# Editing a nanobody against an LprI domain protein

The target is the lysozyme inhibitor LprI N-terminal domain-containing protein from Ralstonia insidiosa.

Target sequence: MKEVWERNRLPTTTAQPAQQPSIDPWTAELARQADARIARQNAEAQTQQATIQRRSLNAGRCAELANDRNIITEWLRTAGSDADRARFRVLMQVNQSDLVRYGC

Starting nanobody, numbered sequentially: QVQLQESGGGLVQAGGSLRLSCAASGITFSKSLAAWYRQTPGKQRERIAIIYPRIPPEYVDSVKGRFTISRDDAKNTMYLQMNSLIPEDTAVYYCNLQGLLGGGLQEFWGRGTQVTVSS

Every structure and binding outcome described here was computed rather than measured.

## Variant 1

K31G, P53V, I55L and P56E together reduced predicted binding. In the parent sequence, K31 formed salt bridges with target E64 and D68, while the other three, in CDR2, met target W75, R87 and L91. The variant could not be placed reliably, so its contacts were unknown. The starting sequence remained the parent.

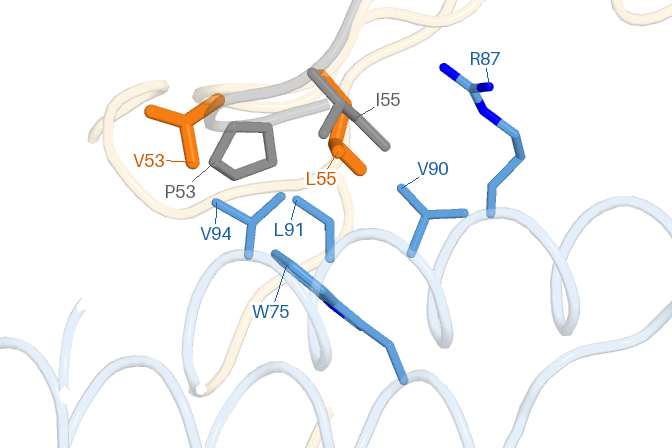
I55L and P53V overlaid on the parent's pose near target W75, R87 and L91, with old side chains gray, new ones orange and target residues blue. Here and below, any dashes link polar atoms that lie close in one sampled model; a bond that most other predictions lack is treated as absent in the text.

## Variant 2

Q98N and L105V, both in CDR3, improved predicted binding. Q98 had only grazed target W75, whereas the shorter asparagine hydrogen-bonded to it. V105 kept leucine's contacts with target E74 and W75 but lost T78. The new bond may explain the gain, though neither edit was tested alone. Both were carried forward.

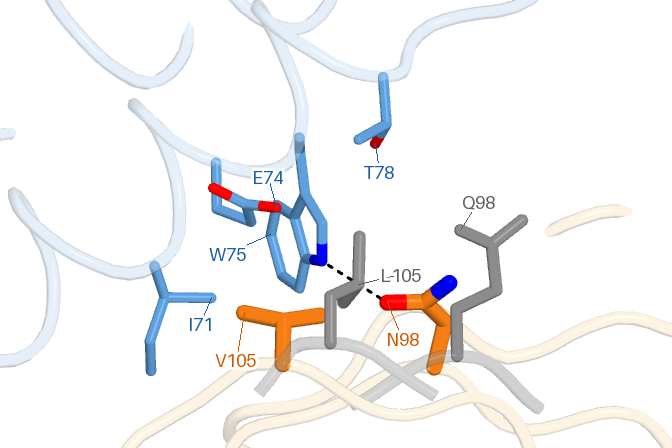
L105V and Q98N beside target E74, W75 and T78.

## Variant 3

With K31H, L33A and I55V, the variant scored far below the parent sequence and had no dependable pose. Histidine, mostly uncharged, would poorly replace lysine against target E64 and D68. The other edits trimmed side chains that had covered target W75, F88 and L91.

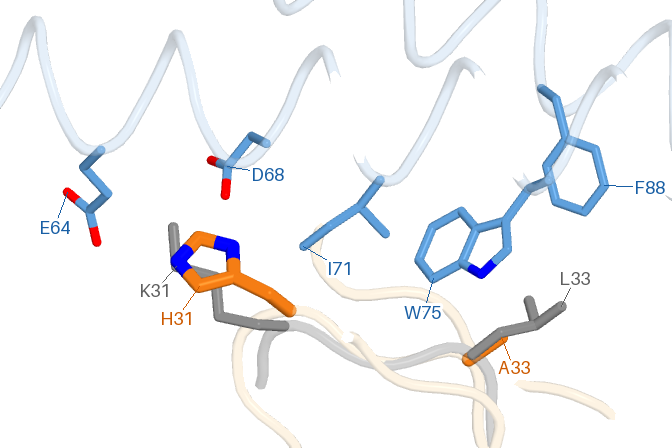
K31H and L33A overlaid on the parent's pose near target E64, D68, W75 and F88.

## Variant 4

Y52L, P53E, I55W and E58R greatly reduced predicted binding, leaving the pose uncertain. Y52 had hydrogen-bonded to target D84 and rested against R87, F88 and L91; leucine cannot form that bond. Reversing the charge of binder E58 may also have turned its salt bridge with target R87 into repulsion.

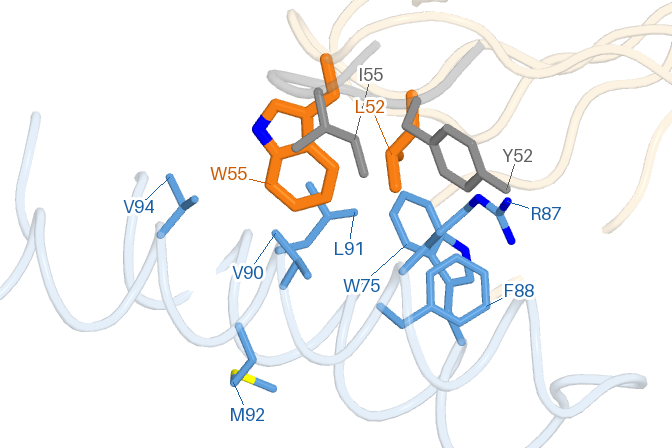
I55W and Y52L overlaid on the parent's pose near target R87, F88 and L91.

## Variant 5

The combination of K31R, Y52S, I55P and E58N scored far below the parent sequence. No reliable complex emerged. The edits removed both the ring at binder position 52 and the acid at 58, which had each met target R87, but no single cause could be separated.

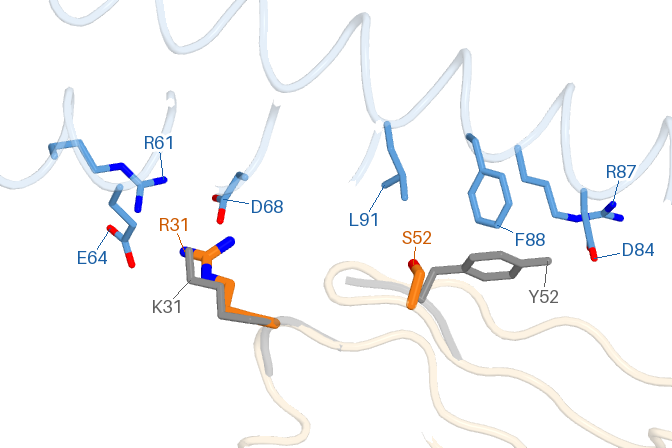
K31R and Y52S overlaid on the parent's pose near target E64, D68, R87 and F88.

## Variant 6

I55Y alone sharply reduced predicted binding. Isoleucine had nestled against target R87 and L91, while the tyrosine variant found no trustworthy pose. A bulky aromatic side chain probably fitted this spot poorly.

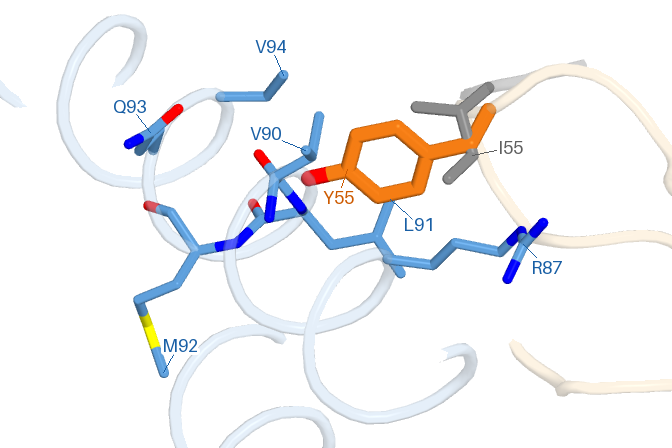
I55Y overlaid on the parent's pose near target R87, V90 and L91.

## Variant 7

Predicted binding fell steeply with K31R and L33A in CDR1, and the pose was unresolved. Arginine preserved the positive charge facing target E64 and D68. Suspicion therefore fell more on alanine, which may have been too small to cover target W75 and F88 as leucine had.

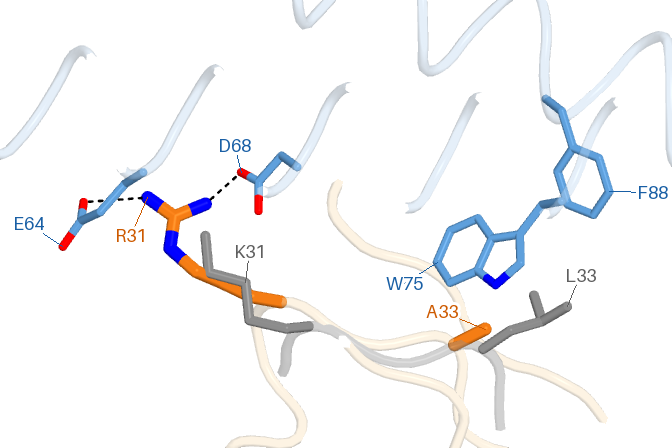
K31R and L33A with target E64, D68, W75 and F88.

## Variant 8

L33W, I55Q, L100V and V105F put the variant far below the parent sequence, without a credible pose. Large rings replaced compact side chains on either flank of target W75 and may have crowded it. The other edits altered nonpolar contacts with target L91 and I71.

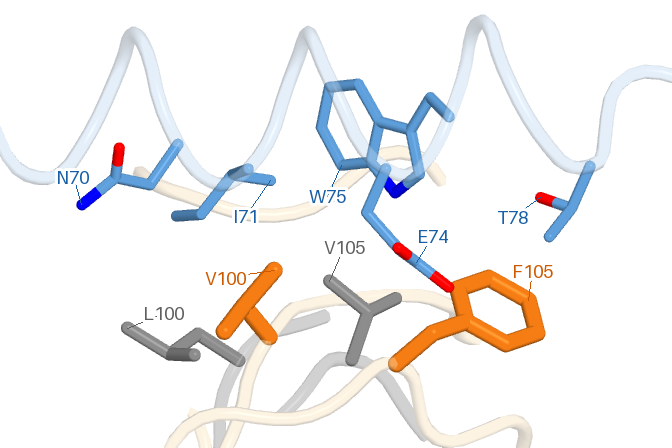
V105F and L100V overlaid on the parent's pose near target I71, E74 and W75.

## Variant 9

For L33I, Y52G, P53L and N98Q, predicted binding was greatly reduced and the placement unreliable. Glycine removed the side chain spanning target D84, R87, F88 and L91, a plausible cause. The other three edits all changed residues touching target W75.

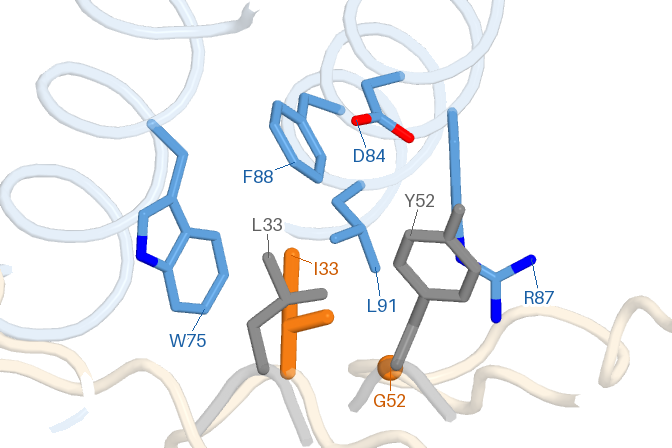
L33I and Y52G with target W75, R87, F88 and L91.

## Variant 10

Y52F, R54Y and L100Q left predicted binding essentially unchanged. F52 stayed against target R87 and F88 but lost L91 and, lacking a hydroxyl, the hydrogen bond to D84. Y54 leaned on target L91, which arginine had only brushed. Q100 added a hydrogen bond to target N67. Gains and losses may have cancelled, and the edits were not kept.

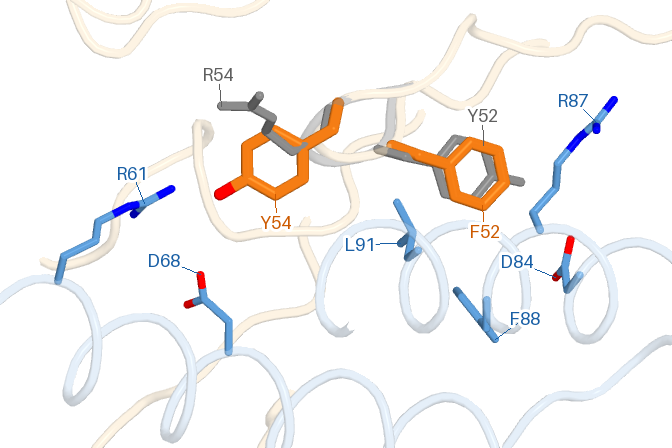
Y52F and R54Y with target D84, R87, F88 and L91.

## Variant 11

A variant carrying I55F, N98W and L100I scored far below the parent sequence and could not be positioned with confidence. It again put a ring at binder position 55, facing target R87 and L91, and replaced the asparagine bonded to target W75. Either change could have been costly.

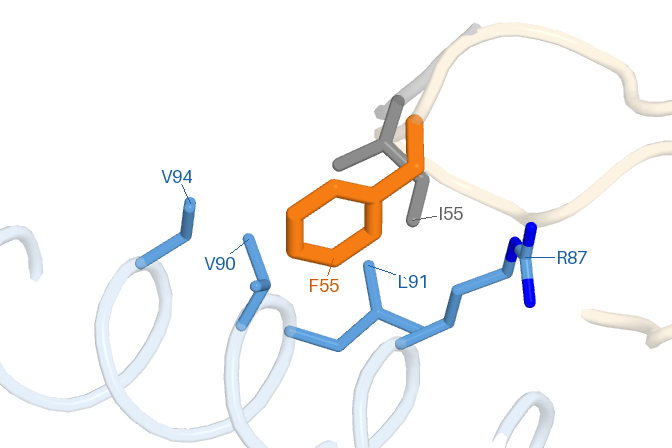
I55F overlaid on the parent's pose near target R87, V90 and L91.

## Variant 12

On its own, L100Q improved predicted binding. Leucine had simply lain against target I71. Glutamine kept that contact while its amide hydrogen-bonded to target N67, apparently suiting a spot where nonpolar and polar surfaces meet. This variant became the parent sequence.

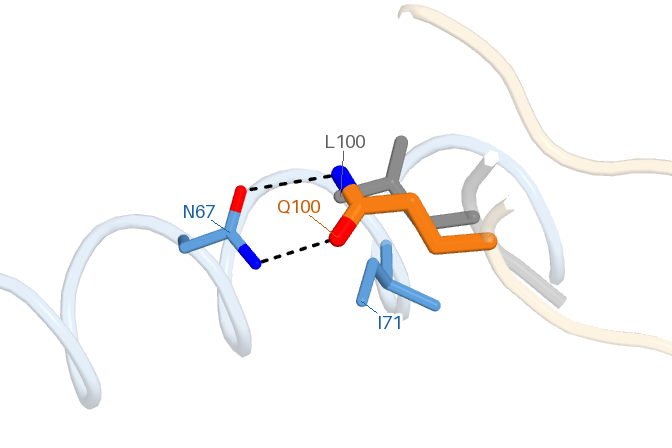
L100Q beside target N67 and I71.

## Variant 13

K31R with E58T scored about level with the parent sequence. R31 kept the salt bridge to target D68 but not E64, and T58 touched target R87 without pairing charges. Those two bridges thus seemed dispensable, and L33A looked the likelier problem in variant 7. Neither edit was retained.

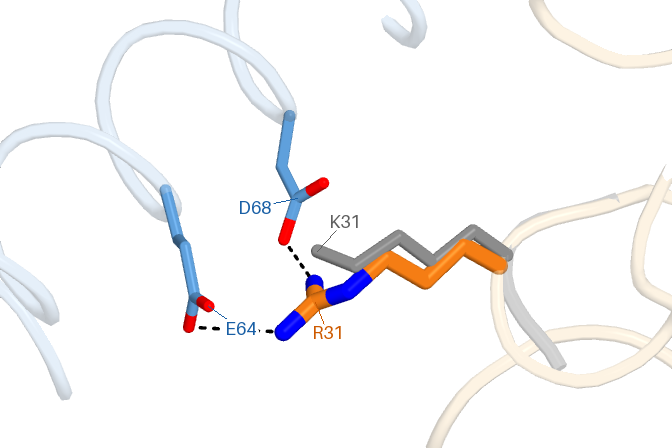
K31R near target E64 and D68.

## Variant 14

Predicted binding was about unchanged by I55L. Leucine, the same size as isoleucine, kept target R87 and L91 and also reached V90, while binder Y52 regained its hydrogen bond to target D84. This tolerance suggested that other edits had caused the loss in variant 1. The parent sequence stayed as it was.

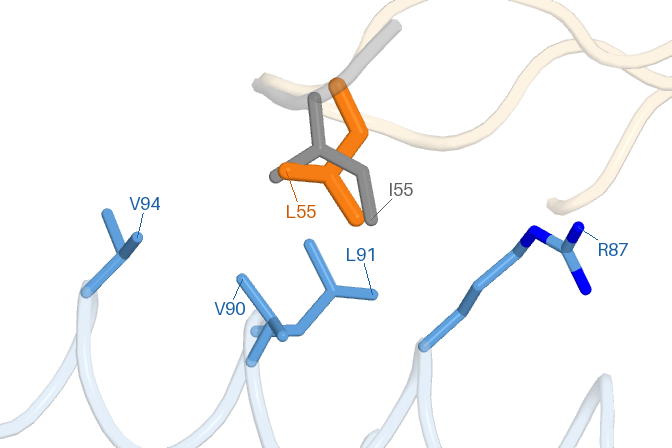
I55L among target R87, V90, L91 and V94.

## Variant 15

S30R, L33V, Y52F and I55L together improved predicted binding. Serine had made no stable contact, whereas R30 formed a salt bridge with target E64. V33 still covered target W75 and F88, F52 lay against target D84 as well as R87 and F88, and L55 held target R87 and L91. Binder V105 also picked up a contact with target W75. The added charge pair was a plausible contributor, but was not isolated. All four edits were carried forward.

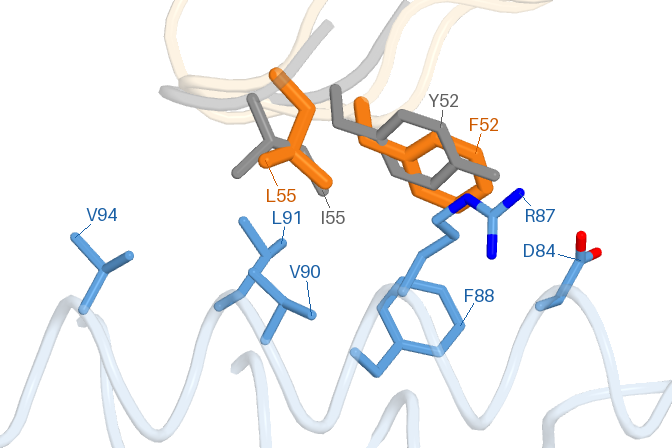
Y52F and I55L with target D84, R87, F88 and L91.

## Variant 16

With L101A, G102S and G104I in CDR3, the variant scored above the parent sequence and replaced it. None of these positions touched the target consistently before or after, and binder V105 lost its contact with target W75, so contacts did not explain the gain. Replacing two glycines might have stiffened the loop.

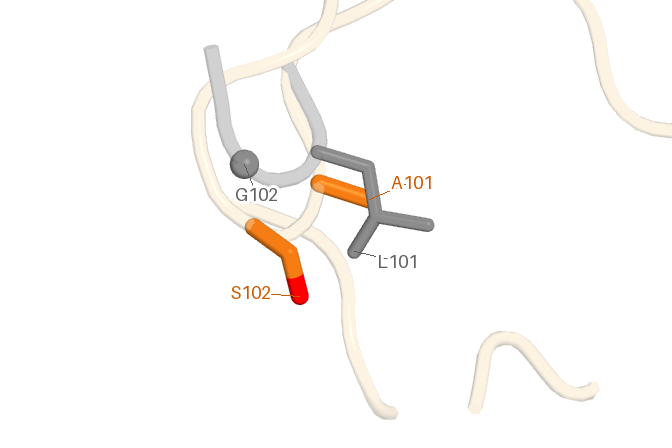
L101A and G102S, with no target residue near enough to be drawn.

## What the predictions favor

Variant 16 was the best overall, with a confidently modelled interface and predicted binding greatly improved over the start.

Final sequence: QVQLQESGGGLVQAGGSLRLSCAASGITFRKSVAAWYRQTPGKQRERIAIIFPRLPPEYVDSVKGRFTISRDDAKNTMYLQMNSLIPEDTAVYYCNLNGQASGIVQEFWGRGTQVTVSS

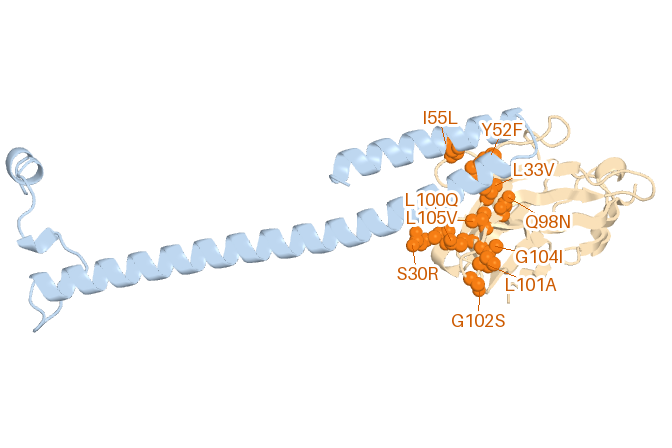
The whole final complex, with the target pale blue, the binder pale orange and side chains that differ from the start as orange spheres.

On this helical surface, the predictions favored a nonpolar core around target W75, F88 and L91. The binder met it with valine or leucine at 33, an aromatic ring at 52, proline at 53 and isoleucine or leucine at 55. Amides at binder positions 98 and 100 hydrogen-bonded to target W75 and N67, while binder V105 lay against target I71 and E74.

Complementary charges surrounded this core. Binder R30 and K31 faced the acidic target patch of E64 and D68, and binder R47, R54 and E58 paired with target D84, D98 and R87, respectively, although the last bridge appeared expendable.

The clearest thing to avoid was tyrosine at binder position 55. Other rings there, alanine or tryptophan at 33, and loss of the ring at 52 also accompanied large predicted losses, but only in combination with other edits.